Review of a minibinder against an Asgard SCP2 domain-containing protein

The starting design is an 88-residue, three-helix minibinder that lays its first two helices against a largely helical patch of an SCP2 domain-containing protein from the Asgard group. All structures and binding outcomes here are computed, not measured in a laboratory.

Target sequence: MPSFESKEQFQEVFNKFWEKALTFPEIIEKLAKSQVVVRFDVVDPEVNFTINFRDPGPNGEIGTLTFDSDVEPEIKVWSKSETTNKFWQGKLNTTVAMARGQVKLDGSVAKALGLLSKIKPLYAVFPEILKEMELENMIL

Starting design: DEEIVEAVMKFFEEFLEEVKELAEEGQFEYVEEVKSAFAEIMEEFLEEALEGDDDDDDDEEFEEKIEEGKEEVLERVEEFIEEAKARQ

In silico complex, binder last:
């Protein structure tokens, strides 16, 4: 099963991924209507990141991604990094994953579902980032 | 699988509680949006259950319970919207 080898690798992938995602304003604007802060707590390796659709960034950015954020989230999501990899490629059945404890959700279920329906266009972006970083072995 | 059914039913209850509150706050457009997302995600869940290599006959009873629960959730969301609009 493909998985991230280190926290640093995870952070590099997600920095590049989210930098690319922000170049699609039509997608980001739809997600930002939620006005939520989402924190992801990932293990194996242990790493966390927060995507903030509520508070604009220093230059008015919408949907900033921050590692080790102190901002209080409305939604917290826990998973292993290999599950995170499946999710962002659209290869994870989220309902089954939550039922089996592969994903743990804390916070608004309704808001999480609303975001989940709007994230789908990004599933094509994540494998492109993996390819650019020569991580084709992680593409599903 | 009885554990998965129980977890899914709990998820339905939590979803309904939140949607009722949103409807009472007058967020009808958003409620319609999350209702559509719920329906889409549950259809995908049920489709994946049918594509499995498992030939277990118990899967039909499991799927029927989830399908009935999904339909009830969608009906209850419509009721929440109608009830909240009637109060305006």
């Amino acid at each position: 099963m493909p998985s991230f080898e280190s926290k640093e690798q995870f952070q590099e992938v997600f920095n590049k991924f989210w930098e690319k995602a922000l170049t699609f304003p039509e997608i980001i604007e739809k997600l930002a209507k939620s006005q939520v802060v989402v924190r992801f707590d990932v293990v194996d390796p242990e790493v966390n990141f927060t995507i903030n659709f509520r508070d604009p960034g220093p230059n008015g950015e919408i949907g900033t991604l921050t590692f080790d954020s102190d901002v209080e989230p409305e939604i917290k999501v826990w998973s292993k990094s290999e599950t995170t990899n499946k999710f962002w490629q659209g290869k994870l059945n989220t309902t089954v994953a939550m039922a089996r404890g592969q994903v743990k959700l804390d916070g608004s279920v309704a808001k999480a579902l609303g975001l989940l329906s709007k994230i789908k266009p990004l599933y094509a972006v994540f494998p492109e980032i993996l390819k650019e970083m020569e991580l084709e072995n992680m593409i599903l | 699988d009885e554990e998965i059914v129980e977890a899914v039913m709990k998820f339905f209850e939590e979803f309904l509680e939140e949607v009722k509150e949103l409807a009472e706050e007058g967020q009808f457009e958003y409620v319609e949006e999350v209702k559509s997302a719920f329906a889409e995600i549950m259809e995908e869940f049920l489709e994946e259950a049918l594509e499995g290599d498992d030939d277990d006959d118990d899967d039909e009873e499991f799927e029927e319970k989830i399908e009935e629960g999904k339909e009830e959730v969608l009906e209850r969301v419509e009721e929440f919207i109608e009830e909240a609009k009637a109060r305006q």

Below, residues numbered up to 88 are the binder's, and all higher numbers are the target's. On helix 1, Ile4 and Ala7 meet Arg100 and Ala99, Phe11 and Phe15 cover Val109 and Leu113, and Glu18 hydrogen-bonds to Ser108 and the backbone of Val109 and Ala110. On helix 2, Ala37, Phe38 and Ile41 gather around Leu113, while Phe45 rests on Thr95 and Val96. Glu33 forms a salt bridge with Lys118, as do Glu40 and Glu44 with Lys120.

1. The first variant combines E14K and E48Q. Glu14 only grazes Val109, and Glu48 hydrogen-bonds to Asn93. The pair comes out far ahead in the prediction and becomes the working design. Gln48 keeps the bond to Asn93, while Lys14 lies against Val109 and hydrogen-bonds to the Gly107 backbone. Lysine can donate to a backbone carbonyl where glutamate cannot, which may explain the gain, though neither swap is tested alone.

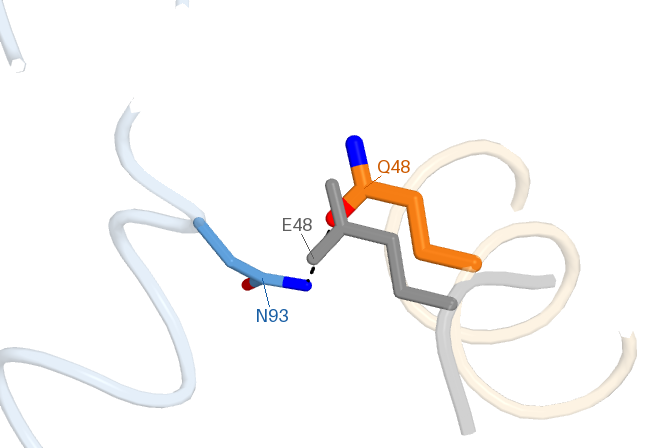
E48Q beside target Asn93, with the old side chain in gray, the new one in orange and the target in blue. Only one of the repeated predictions is pictured each time, with dashes for its possible hydrogen bonds; the description keeps to bonds found in a majority of the models.

2. F15E and I41Y change two neighbors of Leu113: Phe15 also touches Val109 and Ala110, and Ile41 also touches Leu116. Computed binding goes down sharply, and both swaps are dropped. The model cannot place the binder reliably. Putting a charge against a nonpolar patch at position 15 is a likely cost, although the tyrosine's share cannot be separated.

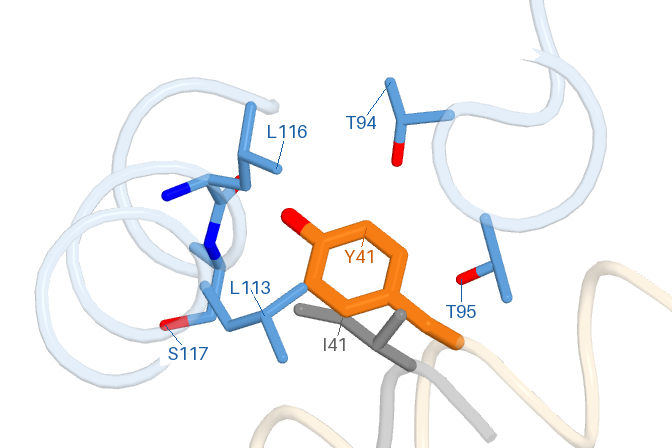
I41Y with target Thr94, Thr95, Leu113, Leu116 and Ser117.

3. Next come V8I, L22Y and D59V. Val8 brushes Thr95, Leu22 brushes Ala110, and Asp59 has no lasting target contact. This variant outperforms the working design in silico and replaces it. Ile8 sits against Thr95 and Ala99, Tyr22 remains marginal, and Val59 stays off the interface. Nearby, Met42 gains Thr95, Phe45 gains Asn93, Phe11 shifts from Val109 and Leu113 to Met98, and Tyr30 eases away from Lys111. Fuller packing around Thr95 plausibly helps.

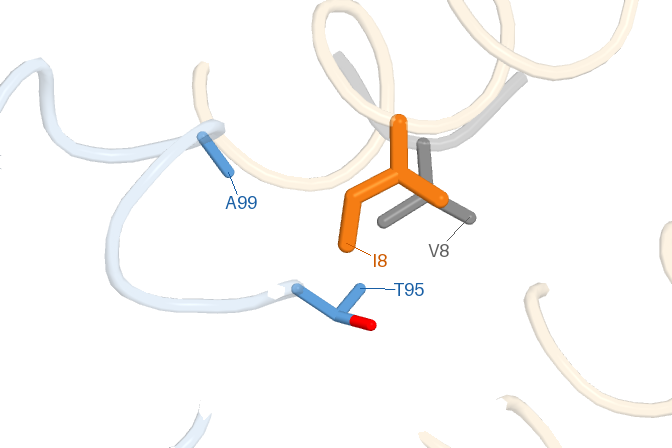
V8I with target Thr95 and Ala99.

4. Y30F, A37L and A84G are tried together. Tyr30 now skims Ala110 and Lys111, Ala37 skims Leu113, Gly114 and Ser117, and Ala84 is outside the interface. The result is far inferior by the score and is set aside. Phe30 meets Ala110 and Lys111, and Leu37 meets Ser117, but Phe38 and Ile41 lose Leu113 and Met42 loses Thr95. Leucine's shape may displace helix 2, and glycine may weaken helix 3.

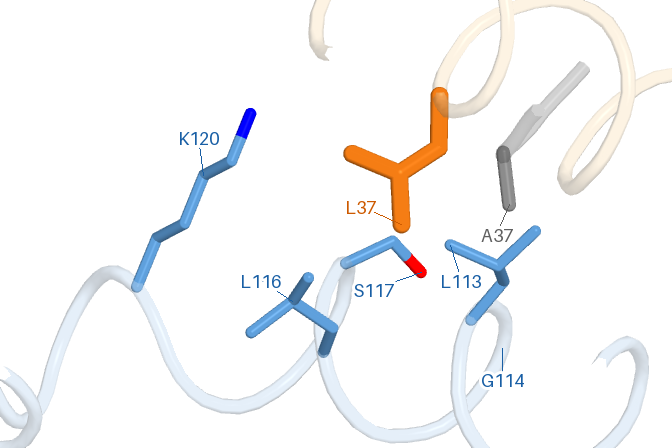
A37L with target Leu113, Gly114, Leu116, Ser117 and Lys120.

5. Among D1S, A7V and G52E, only the middle swap alters a contact, that of Ala7 with Ala99; the others lie in loops. Computed binding goes up, and all three are carried forward. Val7 still touches Ala99, and neither loop residue engages the target. Valine may fill the space more snugly, but the contacts do not explain the gain.

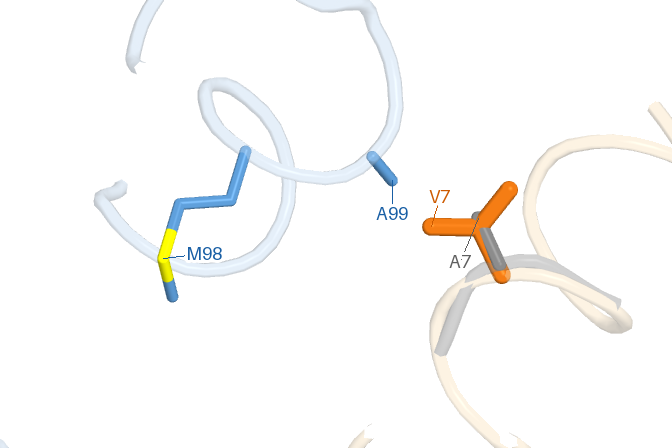
A7V with target Met98 and Ala99.

6. I4E replaces an isoleucine lying against Ala99 and Arg100, and Y30F removes the hydroxyl from a ring loosely touching Ala110 and Lys111. The prediction is about level, so the working design stands. Glu4 keeps both contacts and adds a salt bridge to Arg100, while Phe30 only grazes Lys111. Phe11 and Phe62 gain contacts, and Ile41 loses one with Ser117. An exposed charge pair may do little more than repay the cost of shedding water.

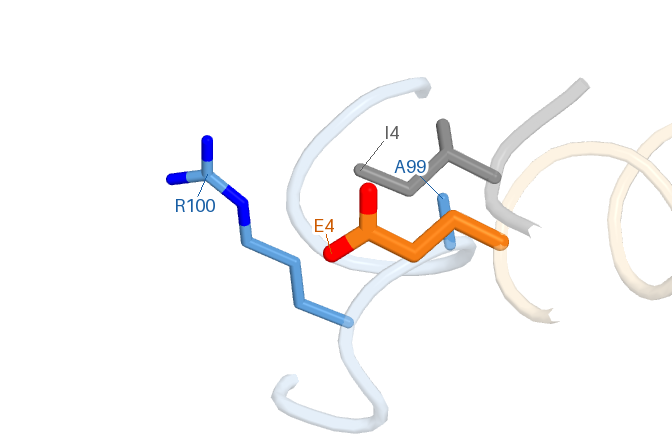
I4E with target Ala99 and Arg100.

7. Y30F returns, at the fringe near Ala110 and Lys111, alongside F38N, which replaces a ring resting on Leu113. The variant underperforms badly in silico and is not kept. Phe30 meets Lys111 and Asn38 still reaches Leu113, but Ile4 loses Ala99 and Arg100, and Ile8 loses Thr95. Since Y30F was tolerated in variant 6, suspicion falls on Asn38, whose small polar side chain may unsettle the packing between the binder's helices.

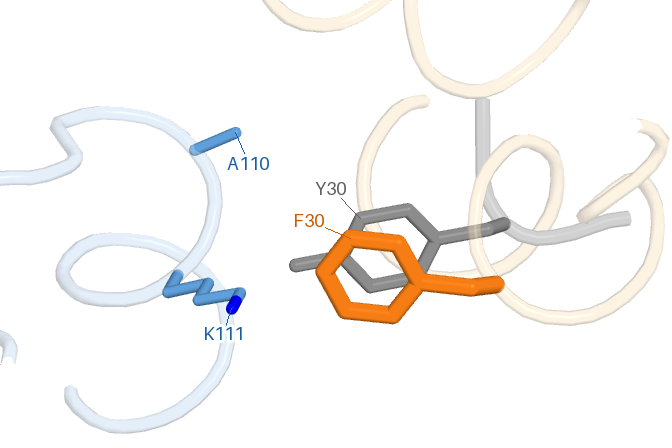
Y30F with target Ala110 and Lys111.

8. K14W and E18S alter two neighbors of Val109. Lys14 bonds to the Gly107 backbone, and Glu18 to Ser108 and the backbone of Val109 and Ala110. This pair comes out far behind in the prediction and is discarded. No dependable binding arrangement emerges. Glu18 probably caps the exposed backbone amides at the start of a target helix, which serine may be too short to reach; losing the lysine could add to the damage.

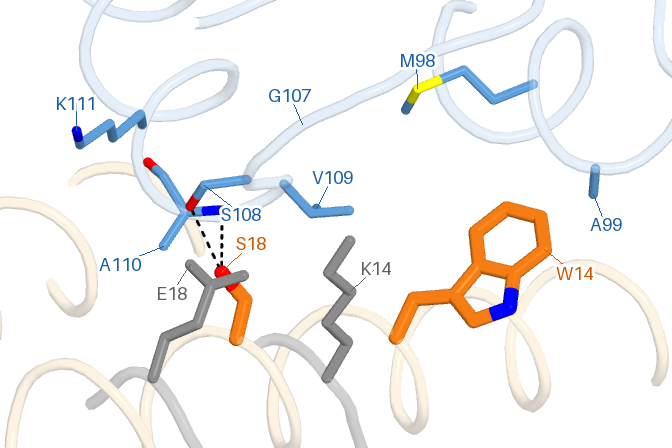
E18S and K14W with target Met98, Ala99 and Gly107 through Lys111.

9. The swaps here are I8L, E18Y and I41L. Ile8 touches Thr95 and Ala99, Glu18 bonds to Ser108 through Ala110, and Ile41 touches Leu113, Leu116 and Ser117. By the score the variant is far inferior, leaving the working design unchanged. Its placement is too uncertain to read contacts from. The leucines are conservative changes, so replacing the carboxylate with a bulky ring seems the likeliest cause.

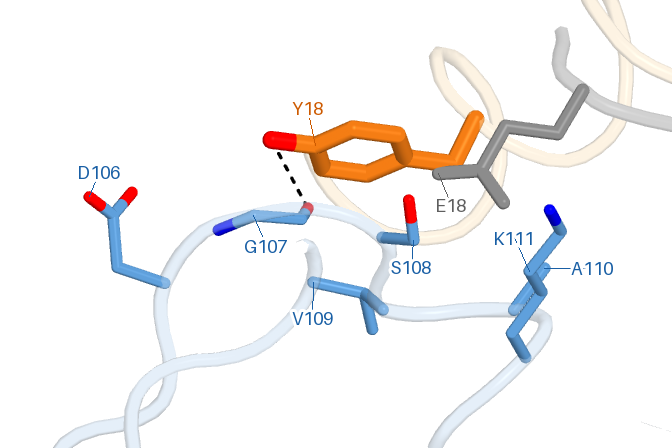
E18Y with target Asp106 through Lys111.

10. I4V, K14P and D53S come together. Ile4 contacts Ala99 and Arg100, Lys14 contacts Gly107 and Val109, and the loop residue Asp53 currently forms a salt bridge with Arg100. Computed binding goes down steeply, and none is retained. Val4 and Ser53 make no stable target contact, and Pro14 merely brushes Val109. Beyond those losses, proline probably distorts helix 1.

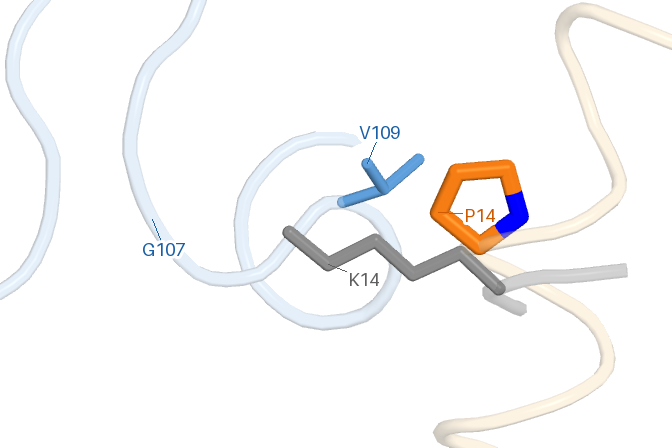
K14P with target Gly107 and Val109.

11. F11I, A37I and F45T span both interface helices. Phe11 lies on Met98, Ala37 skims Leu113, Gly114 and Ser117, and Phe45 covers Thr95 and Val96. Superior by the score, this variant becomes the working design. Ile11 reaches both Met98 and Val109, and Ile37 settles against Leu113 and Ser117. Thr45 hydrogen-bonds to Thr95 and, through its own backbone, to Asn93. These additions appear to outweigh lost packing at Val96, between Glu18 and Ala110, and between Ile41 and Ser117, though no single swap can be credited.

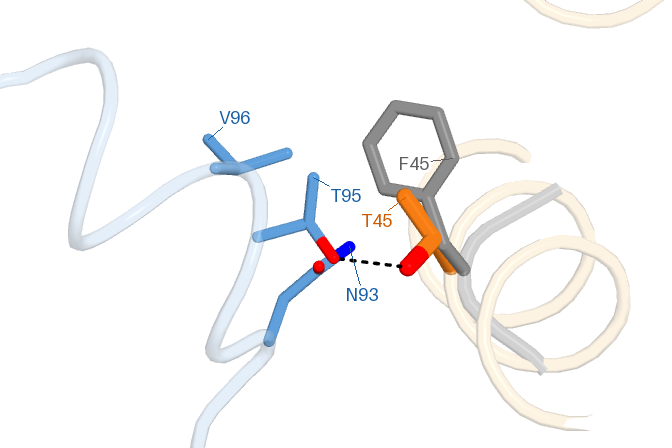
F45T with target Asn93, Thr95 and Val96.

12. K14L, E18M and E44T exchange three charged residues for neutral ones. Lys14 and Glu18 bond to the stretch from Gly107 to Ala110, and Glu44 pairs with Lys120. In silico the variant underperforms by a wide margin and is dropped. The model finds no trustworthy fit. Leucine and methionine cannot reproduce the original hydrogen bonds, which probably matters, and the lost salt bridge may contribute.

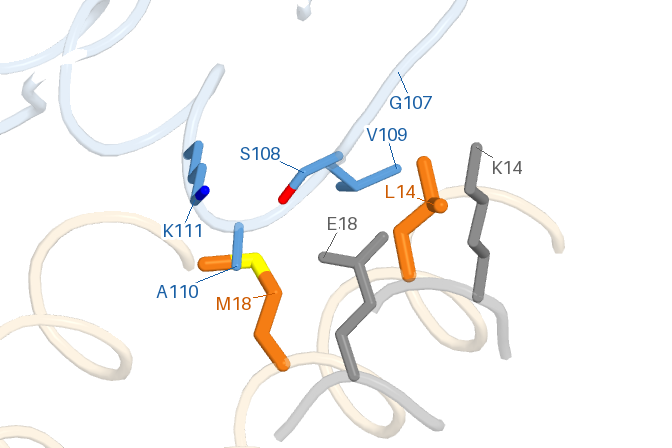
E18M and K14L, laid onto the earlier design's pose, with target Gly107 through Lys111.

13. T45F restores the original ring in place of the threonine bonded to Asn93 and Thr95, while E63A changes a helix 3 residue outside the interface. The variant comes out behind in the prediction, so Thr45 and Glu63 stay. Phe45 regains Val96 but makes neither hydrogen bond, and Ile8 loses Thr95, although Gln48 recovers its bond to Asn93. This suggests a preference for a polar residue at position 45, provided E63A has little effect.

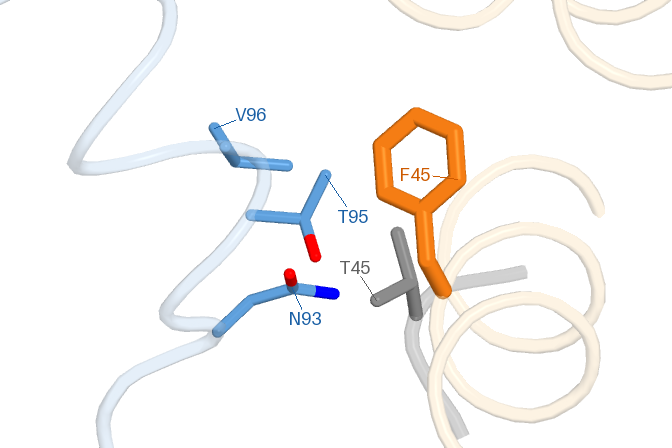
T45F with target Asn93, Thr95 and Val96.

14. This variant carries F15L, I41Y and T45Q. Phe15 covers Val109, Ala110 and Leu113, Ile41 touches Leu113 and Leu116, and Thr45 bonds to Asn93 and Thr95. Computed binding is essentially unchanged, and the working design stays. Leu15 and Tyr41 preserve the old contacts, Tyr41 adds a hydrogen bond to Thr94, and Gln45 bonds to Asn93, Thr94 and Thr95. The gains may be offset by lost packing of Ile4 with Arg100 and Glu18 with Val109, and by loss of the Glu40 bridge to Lys120. Tolerance of Tyr41 here points to F15E as the main problem in variant 2.

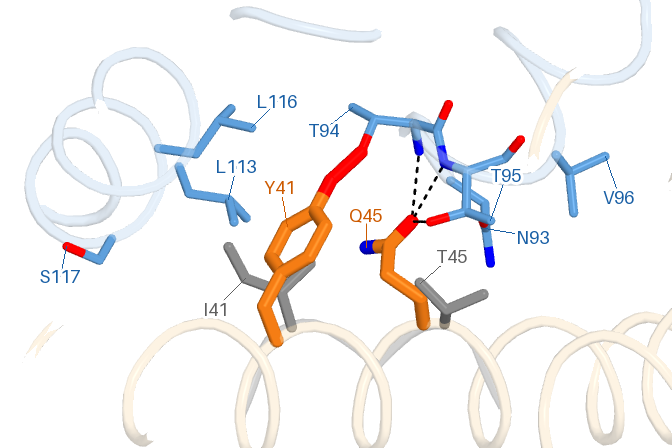
T45Q and I41Y with target Asn93 through Val96, Leu113, Leu116 and Ser117.

15. I8F, E18L and E44K follow. Ile8 sits against Thr95 and Ala99, Glu18 bonds to Ser108 through Ala110, and Glu44 pairs with Lys120. The prediction puts this variant far behind, and it is not adopted. With no reliable complex to inspect, the reasons are conjecture: Leu18 cannot cap the helix, Lys44 may repel Lys120, and Phe8 may crowd its site.

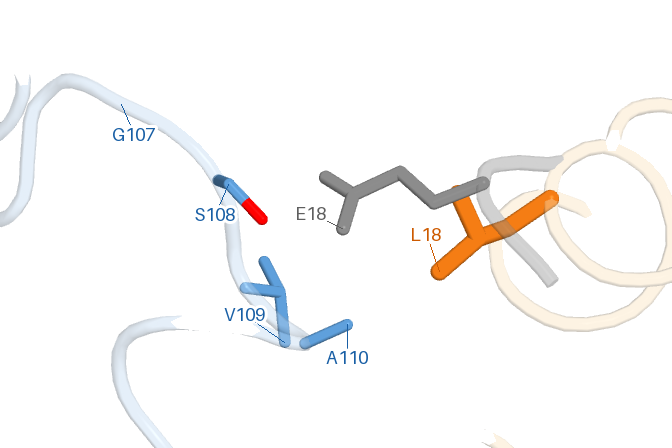
E18L, laid onto the earlier design's pose, with target Gly107 through Ala110.

16. I37A shortens the side chain touching Leu113 and Ser117, while A39N and E60Q change residues without lasting target contacts. The score shows a near tie, and the working design is retained. Ala37 only skims its site, Asn39 and Gln60 stay unengaged, and Glu18 and Val34 pick up Ala110. Either those contacts compensate, or Ile37 supplied little of the gain in variant 11.

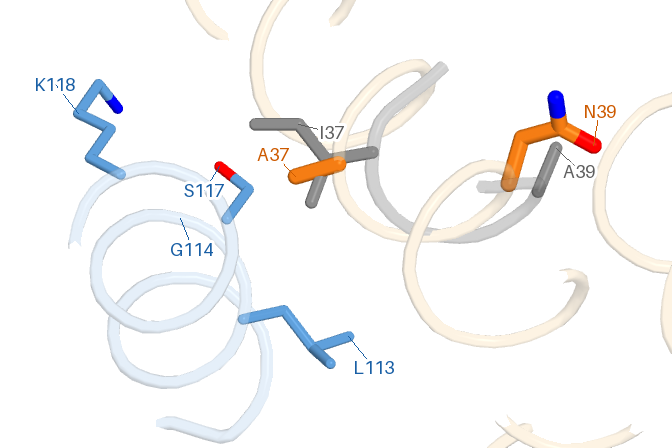
I37A and A39N with target Leu113, Gly114, Ser117 and Lys118.

The best design overall is variant 11, which comes out far ahead of the start in the prediction and has a confidently modelled interface. It carries D1S, A7V, V8I, F11I, E14K, L22Y, A37I, F45T, E48Q, G52E and D59V.

Final design: SEEIVEVIMKIFEKFLEEVKEYAEEGQFEYVEEVKSIFAEIMEETLEQALEEDDDDDDVEEFEEKIEEGKEEVLERVEEFIEEAKARQ

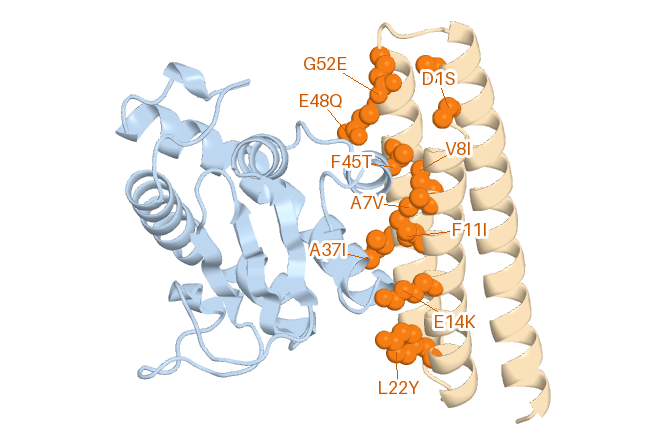
The whole final complex, with the target in pale blue, the binder in pale orange and side chains that differ from the start as orange spheres.

The predictions favor a nonpolar center with hydrogen bonds on either side, though each positional preference is inferred from combined swaps. In the center, binder positions 11, 15, 38 and 41 cover target Met98, Val109, Leu113 and Leu116 with sizeable hydrophobic side chains, supported by Val7 and Ile8 around Ala99 and Thr95. Leu15 and Tyr41 are tolerated alongside Gln45, and position 37 accepts alanine or isoleucine.

On one side, the predictions favor Lys14 and Glu18 bonding to the target stretch from Gly107 to Ala110; every variant that replaces Glu18 loses a reliable fit. On the other, they favor threonine or possibly glutamine at position 45, facing Asn93 and Thr95. Glutamates at 33, 40 and 44 complement Lys118 and Lys120. The changes to avoid, on this evidence, are replacing Glu18, putting charged or small polar residues at 15 or 38, and introducing proline into helix 1, with weaker cautions against leucine at 37 and a positive charge opposite Lys120.